# Side-chain requirements of a minibinder against an alphaproteobacterial N-acetyltransferase

The site on this N-acetyltransferase from Alphaproteobacteria posed a mixed chemical problem. An exposed strand offered backbone hydrogen bonds among nonpolar side chains, while the adjoining surface placed acidic, basic and aromatic groups close together. An 88-residue minibinder had to accommodate all of them. The structures and binding effects described here are computed estimates, and only experiments could confirm them.

Target sequence: MIHQGGANVLFDTVAVPEDMDRVRDLVTRSGNFTPEEVEMAVELVEARLTMGDKSGYFFLFSREPSGQLSGYACYGPITATDGRFDFYWLVVVPKLQGSGLGQRLQEAAEAAMKHAGAKRIYLETSSTPGYLRARGFYAKTGYHIQCILEDYYRAGDDNLIYMKSLSE

Starting binder sequence: MINDPRFKLDLSLEDLSPDEILATAVVTDRETGSSVTINVHYKGGILGIQIISFKPSPDLDDDEQEEFSKFLIYLAALRVEDILEALQ

Modelled complex:
Amino acid sequence: MIHQGGANVLFDTVAVPEDMDRVRDLVTRSGNFTPEEVEMAVELVEARLTMGDKSGYFFLFSREPSGQLSGYACYGPITATDGRFDFYWLVVVPKLQGSGLGQRLQEAAEAAMKHAGAKRIYLETSSTPGYLRARGFYAKTGYHIQCILEDYYRAGDDNLIYMKSLSE
Amino acid sequence: MINDPRFKLDLSLEDLSPDEILATAVVTDRETGSSVTINVHYKGGILGIQIISFKPSPDLDDDEQEEFSKFLIYLAALRVEDILEALQ
């Protein structure tokens, strides 16, 4: 569903088949992800296209006039929890990093999650140096480390689970 | 257990002190028969988890096992977090 607040036409909630290639391109160009991780991001788009809301994956797309992506967010409820949501992906094209687009996408996704009943938002990142900028962004926007899964990805590479409470 | 009869949590507290909890947890998915065992270290509001073992279901192929083990570990972490936070 496209939210029409006049000023909000840039965040499209409806995935189209072309978004599989658009997400692949955007995530590849961000430079922080292996080819396998890129395809995982694309698979979430495919799941949404195939199953709609039943996929459990919800999207916000920031589009250029051409339809290409300047950024996107993906989130969804965590099965078997009380109002816990995952923030799966938040990616902004490199030329627009630092422009405030990432924060605007994040705020829009958080508002959508709160509307859908979210009490807590969780996200995952790596403890390795390649994710330092992402960790700094999350800390700045109100997330804090809640859980550390030691050596989750491999020896010395922990899964850092960040949390933001929406219930105050 | 998380408000869902599908996932069983067994939490065993190993050591309690005023500012630190050590525990072992087993989370079992009753539908697949899969389970995960983790060591838990809760201190200063942060939950540290070490994965001890994953018991797969014979009905899942290798790709399904891998995806499900990650999900089950993640769910275990969130459920244990809620319980230990409430004990503080």

In the starting model, the binder's fourth strand paired through Leu47 and Ile49 with the backbone of target Gln146, Ile148 and Glu150. The binder's helix laid Tyr74 and Leu78 against target Ile78, and presented Glu81, Asp82 and Glu85 to the basic patch of target Arg84 and Arg120. This design was the first lead, and each variant was made from the lead current at the time.

## 1. Ile49Leu + Lys70Phe

With Ile49Leu + Lys70Phe, the binder was predicted to rank below the current lead. Ile49 had rested against target Cys147 and Leu149, and Lys70, on the helix, against target Tyr152. The variant could not be placed reliably. Leucine lacks the beta branching that suits isoleucine to a strand, which may have mattered, but either mutation could have been responsible.

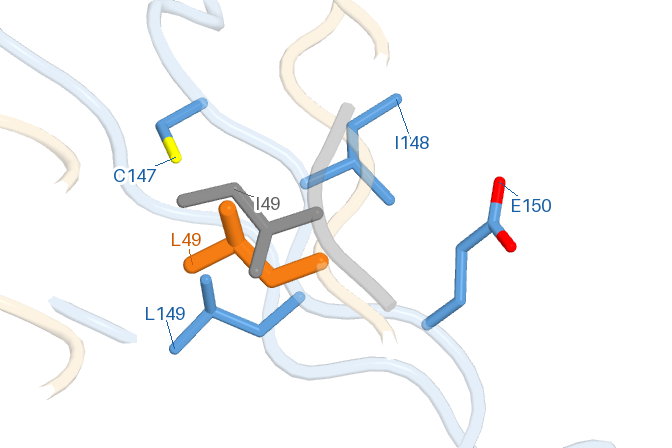
Ile49Leu laid onto the earlier pose, with the old side chain in gray, the new one in orange and target Cys147, Ile148, Leu149 and Glu150 in blue. Each close-up shows one of several predicted models, with close polar atoms joined by dashes; the discussion ignores those that don't recur across predictions.

## 2. Lys70Arg + Leu75Met

Against the current lead, Lys70Arg + Leu75Met was predicted to leave a poorer binder. Lys70 had lain against target Tyr152, while Leu75 only grazed the target loop from Thr79 to Thr81. Both helix mutations were chemically conservative, and no dependable pose emerged to explain the loss.

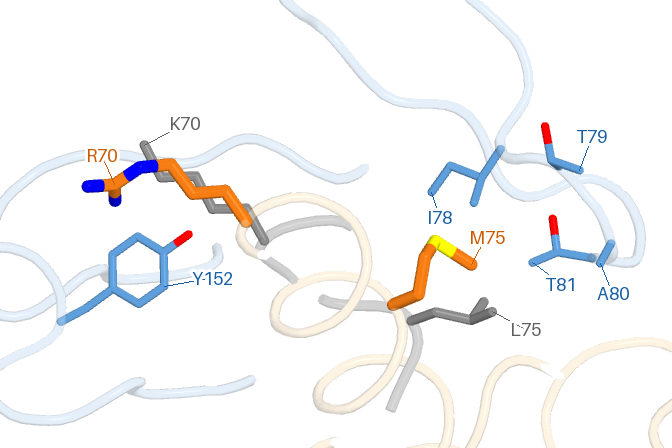
Lys70Arg + Leu75Met, with target Ile78 to Thr81 and Tyr152.

## 3. Gly48Arg + Gln50Lys

Our calculations indicated that Gly48Arg + Gln50Lys strongly favored complex formation, and the variant became the current lead. On the pairing strand, Gly48 had scarcely reached target Ile148. Arg48 lay against that residue and formed a salt bridge with target Glu150, whereas Lys50, like the glutamine before it, only brushed Glu150. Binder Tyr74 lost its contact with target Glu124. Added positive charge near an acid, or a strand steadied by replacing flexible glycine, could have contributed, although neither mutation was tested alone.

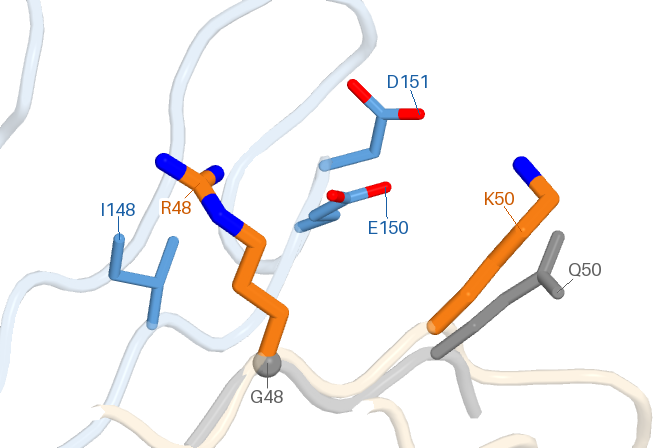
Gly48Arg + Gln50Lys, with target Ile148, Glu150 and Asp151.

## 4. Arg48Ala + Tyr74Phe

The Arg48Ala + Tyr74Phe variant's modelled grip was about as tight as that of the current lead, which was retained. Ala48 gave up the salt bridge to target Glu150. Phe74 lost the hydrogen bond to target Asp86 but sat against Ile78, Asp86 and Ile161. Elsewhere, binder Leu75 and Arg79 gained contacts with target Ala80, and Lys70 left target Tyr152. Either the lost polar interactions were dispensable or the new contacts offset them.

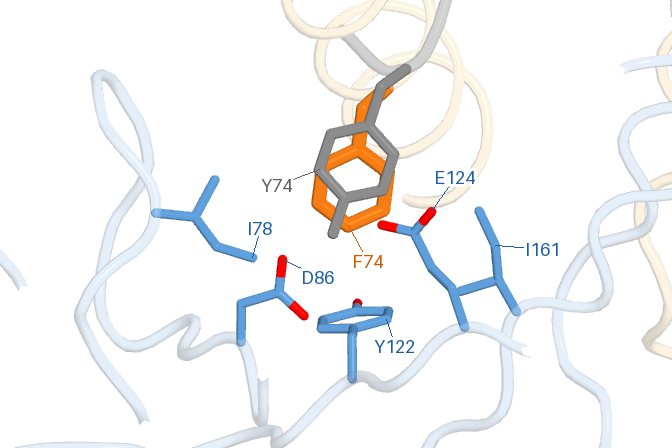
Tyr74Phe, with target Ile78, Asp86, Tyr122, Glu124 and Ile161.

## 5. Ile49His + Glu85Trp

Introducing Ile49His + Glu85Trp brought a large decline in predicted binding. In the current lead, Ile49 met target Cys147 and Leu149, and Glu85 engaged target Arg120 and Gln146. The variant had no trustworthy pose. A polar ring at a nonpolar strand position and the removal of an acid beside an arginine were both plausible causes.

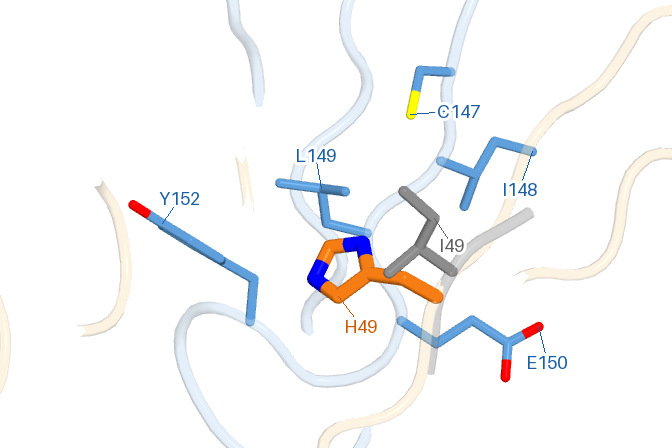
Ile49His laid onto the earlier pose, with target Cys147 to Glu150 and Tyr152.

## 6. Tyr74Arg + Glu81Asp

With Tyr74Arg + Glu81Asp, the binder ranked above the current lead in predicted binding and replaced it. Tyr74 had hydrogen-bonded to target Asp86 and touched Ile161, whereas Arg74 formed salt bridges with target Asp86 and Glu124. The shorter Asp81 kept its links to target Arg120 and Gln146 but no longer reached Tyr122, and binder Glu85 lost its hydrogen bond to target Gln146. Matching the target's neighboring acids with a cation seemed the likelier source of the gain, though the mutations were not separated.

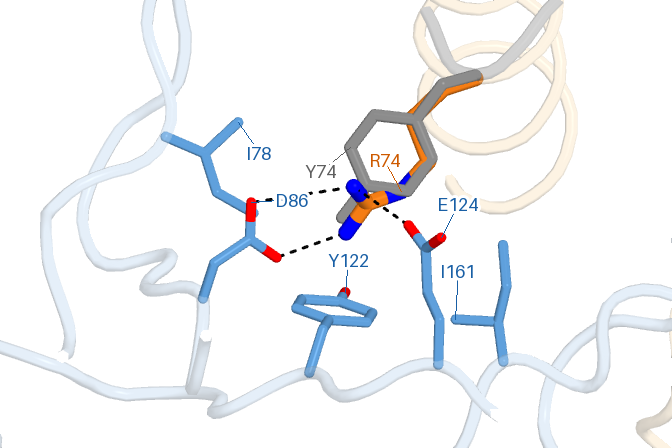
Tyr74Arg, with target Ile78, Asp86, Tyr122, Glu124 and Ile161.

## 7. Ser12Lys + Ala77Arg

Against the current lead, Ser12Lys + Ala77Arg was predicted to yield a weaker binder. Position 12, on the first strand, made no persistent contact in either form. On the helix, Ala77 had skimmed target Cys147 and Leu149, while Arg77 reached target Ile78 and Tyr122 and paired with Asp86. The binder shifted, gaining contacts with target Cys147, Glu150 and Asp151, but Lys70 and Ile73 left target Tyr152, and Ile73 also left Leu149. Making room for the long side chain may have cost more than its contacts returned.

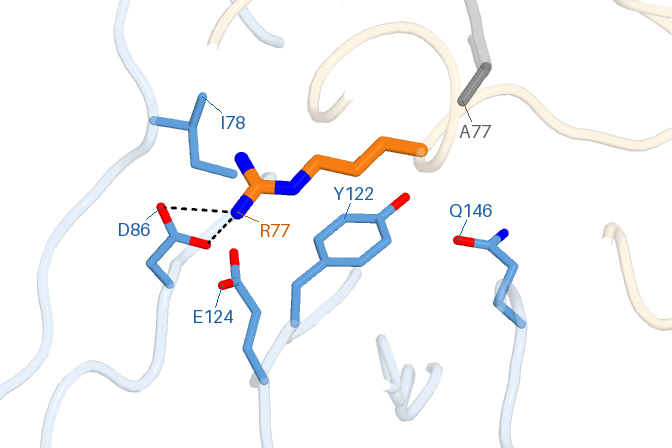
Ala77Arg, with the old binder laid onto the new pose beside target Ile78, Asp86, Tyr122, Glu124 and Gln146.

## 8. Asp4Glu + Ile49Asn

Our calculations indicated that Asp4Glu + Ile49Asn strongly disfavored complex formation. Loop position 4 lost only a faint contact with target Ala80, whose backbone gained a hydrogen bond from binder Arg79. Asn49 preserved the strand pairing and still met target Leu149, but no longer Cys147. This suggested that backbone hydrogen bonds were not sufficient at position 49 and that a nonpolar side chain also mattered.

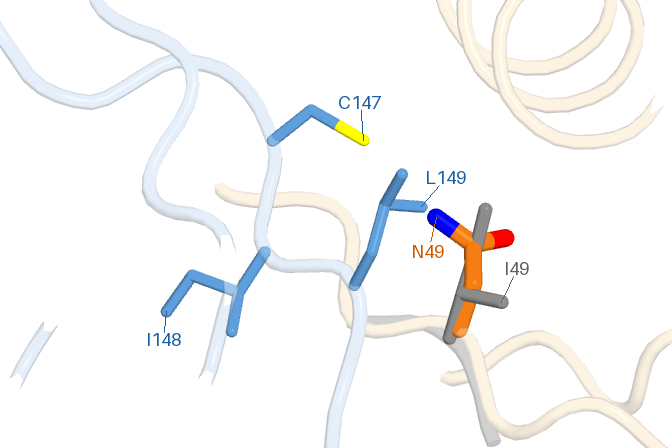
Ile49Asn, with target Cys147, Ile148 and Leu149.

## 9. Arg74Trp + Asp82Glu

The Arg74Trp + Asp82Glu variant's computed grip was looser than the current lead's. Trp74 lay against target Ile78 and Ile161 and hydrogen-bonded to Glu124, but the salt bridges to Asp86 and Glu124 were gone. Glu82 kept the bridge that aspartate had made to target Arg84. Lost charge pairing at position 74 was the more evident explanation, although the longer acid could also have carried a cost.

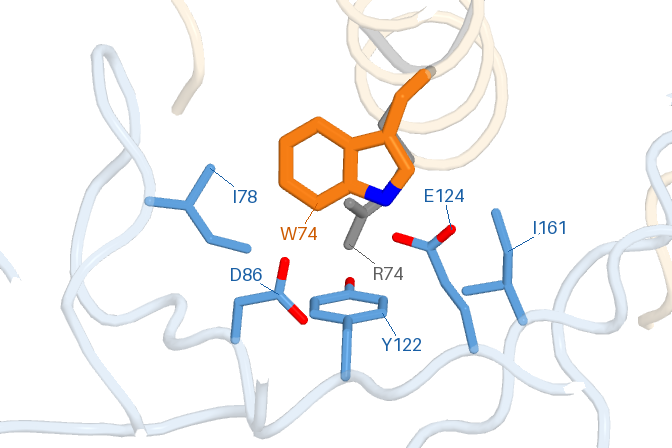
Arg74Trp, with target Ile78, Asp86, Tyr122, Glu124 and Ile161.

## 10. Arg48Trp + Lys70Leu

Introducing Arg48Trp + Lys70Leu lowered predicted binding. Trp48 still covered target Ile148 and Glu150, without the salt bridge, and Leu70 remained against target Tyr152. Because the Ala48 variant had tolerated losing that bridge, the bulk of tryptophan or the removal of both positive charges may have mattered more.

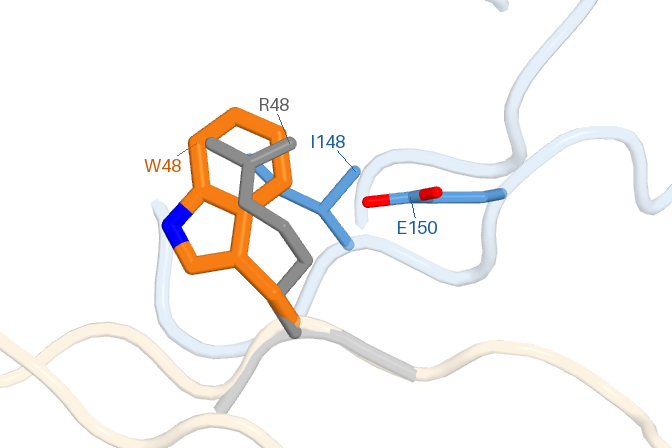
Arg48Trp, with target Ile148 and Glu150.

## 11. Ile46Ser + Ile49Arg

With Ile46Ser + Ile49Arg, the binder was predicted to rank far below the current lead. Ile46 had covered target Ile148, and Ile49 had met target Cys147 and Leu149. No convincing placement was found for the variant. Exchanging both isoleucines for a small polar residue and a long charged one probably removed much of the nonpolar support for strand pairing.

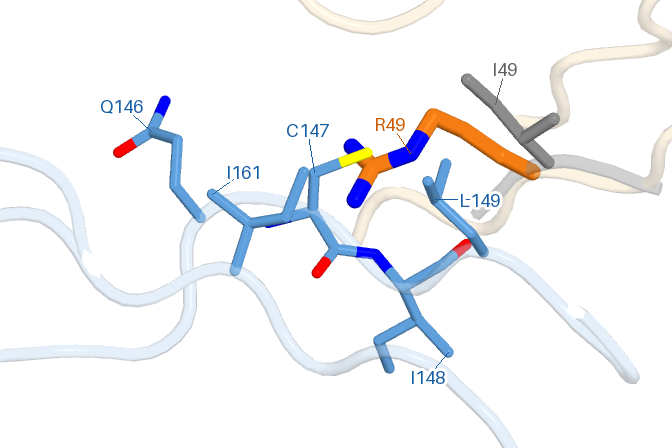
Ile49Arg laid onto the earlier pose, with target Gln146 to Leu149 and Ile161.

## 12. Ile73Ala + Asp82Glu

Against the current lead, Ile73Ala + Asp82Glu was predicted to leave a poorer binder. Ile73 had extended from the helix to target Leu149 and Tyr152, and alanine reached neither. Glu82 stayed paired with target Arg84. Binder Lys50 gained a salt bridge to target Asp151, while Arg48 fitted less closely against target Glu150. The lost nonpolar contact was a reasonable cause, but Asp82Glu had now appeared in two declining variants and could not be excluded.

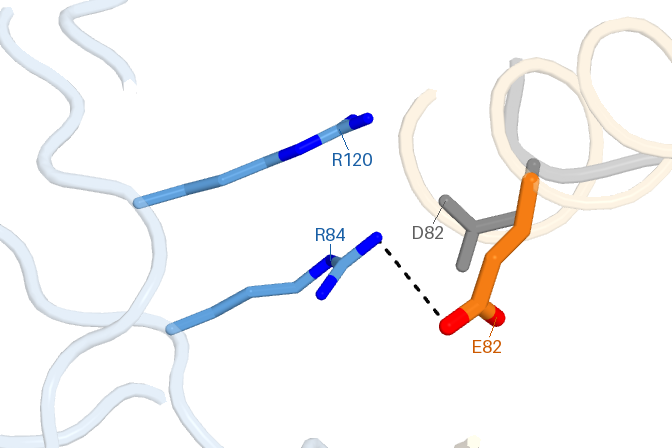
Asp82Glu, with target Arg84 and Arg120.

## 13. Lys70Glu + Glu85Ser

Our calculations indicated that Lys70Glu + Glu85Ser was roughly neutral toward complex formation, and the current lead stood. Glu70 only grazed target Tyr152, where lysine had rested, and Ser85 lost the salt bridge to target Arg120. Neither original interaction therefore appeared essential.

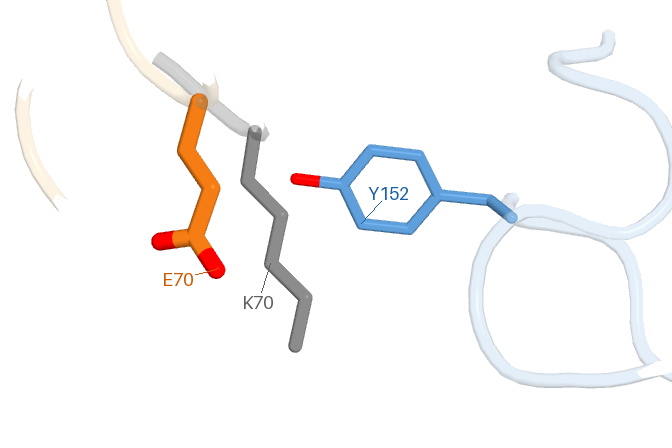
Lys70Glu, with target Tyr152.

## 14. Met1Gln + Asp81Tyr

The Met1Gln + Asp81Tyr variant's predicted grip was tighter than before, and it became the current lead. Gln1 lost methionine's faint contacts with target Ala80, Thr81 and Arg84. Tyr81 lay against target Gln146 but gave up the hydrogen bond to it and the salt bridge to Arg120. Binder Lys50 settled against target Glu150, while Ile49 left target Cys147, and Lys70 and Ile73 left target Tyr152. These changes, mostly losses, did not explain the improvement.

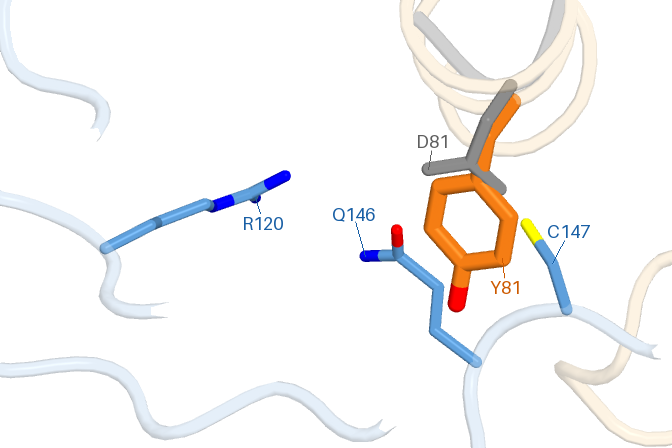
Asp81Tyr, with target Arg120, Gln146 and Cys147.

## 15. Leu13Ile + Ala76Arg

Introducing Leu13Ile + Ala76Arg produced a steep decline in computed binding. Neither position, on the first strand and the helix respectively, held a lasting target contact before or after. Elsewhere, binder Asp4 and Phe7 left target Ala80 and Ile51 left target Tyr152, although Lys50 and Lys70 gained contacts. The effect was presumably indirect, perhaps through disturbed packing within the binder.

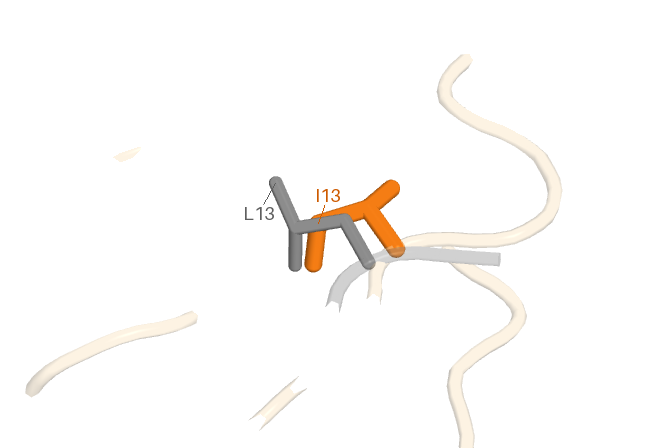
Leu13Ile, with no target residue near enough to be drawn.

## 16. Gln1Met + Phe68Leu

With Gln1Met + Phe68Leu, the binder was predicted to rank alongside the current lead, which was kept. The restored methionine met target Arg84, which glutamine had not, and helix position 68 stayed off the interface. This hinted that the gain in variant 14 owed more to Tyr81 than to Gln1.

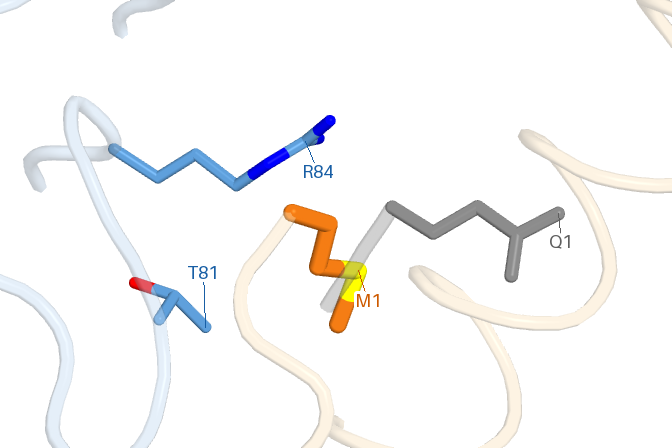
Gln1Met, with target Thr81 and Arg84.

## 17. Gln1Met + Phe71Ala

Against the current lead, Gln1Met + Phe71Ala was predicted to leave binding essentially unchanged and was not carried forward. Met1 only brushed target Arg84. Ala71, on the helix, lost the ring's contact with target Thr79, and binder Phe7 left target Ala80. Binder Lys70 and Ile73 regained target Tyr152, possibly offsetting these losses and others at target Leu149 and Glu150.

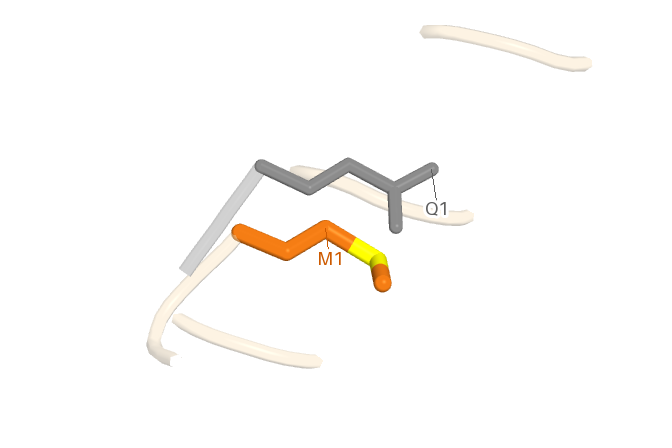
Gln1Met, with no target residue near enough to be drawn.

## 18. Ile49Val + Phe71Trp

The Ile49Val + Phe71Trp variant's modelled grip was about the same as before, so the current lead remained. Val49 preserved both the strand pairing and the contact with target Leu149, consistent with a preference for nonpolar, beta-branched residues. Trp71 left target Thr79 and lightly touched Tyr152. Binder Lys70 and Ile73 again met target Tyr152, while Ile73 left target Leu149 and Phe7 left target Ala80.

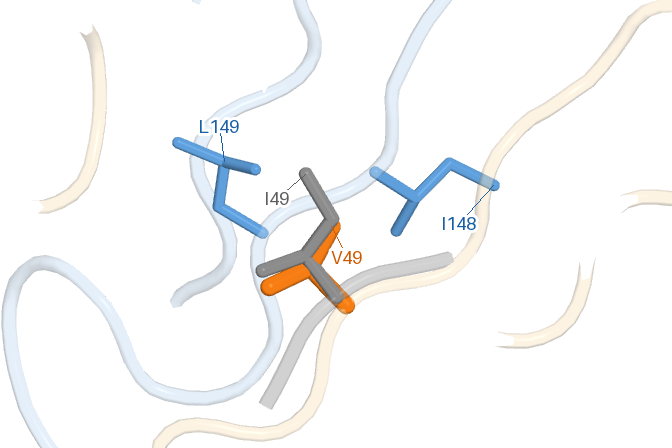
Ile49Val, with target Ile148 and Leu149.

## Final design and site preferences

The best design was variant 14, which carried Met1Gln + Gly48Arg + Gln50Lys + Tyr74Arg + Glu81Tyr relative to the start. Its interface was modelled with confidence, and it was predicted to bind far better than the starting design.

Final binder sequence: QINDPRFKLDLSLEDLSPDEILATAVVTDRETGSSVTINVHYKGGILRIKIISFKPSPDLDDDEQEEFSKFLIRLAALRVYDILEALQ

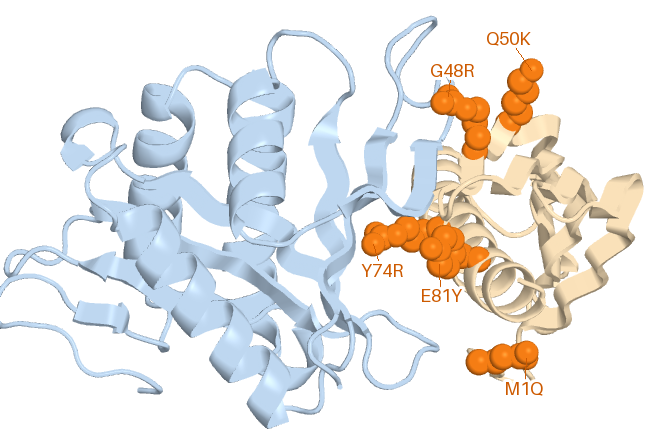
The final complex, with the target in pale blue, the binder in pale orange and the side chains that differ from the start as orange spheres.

The predictions favored a binder strand paired through positions 47 and 49 with the backbone of target Gln146, Ile148 and Glu150. Position 49 appeared to need isoleucine or valine, since variants carrying leucine, histidine, asparagine or arginine all declined, though each had a second mutation. Arg48 and Lys50 were favored together near target Glu150. A variant with alanine at position 48 held level, whereas one with tryptophan did not.

On the binder's helix, the predictions favored arginine at position 74, facing target Asp86 and Glu124, and tyrosine at position 81, against target Gln146. The best design also retained nonpolar Ile73 on target Leu149, Asp82 beside target Arg84 and Arg120, and Leu78, which was never varied, on target Ile78 and Tyr122. Binder positions 1, 68 and 71 appeared permissive, and results at 70 and 85 were mixed. Within the limits of paired mutations, the predictions argued against polar residues at binder positions 46 and 49, truncation at 73, a longer acid at 82, and arginine in place of the small alanines at 76 and 77.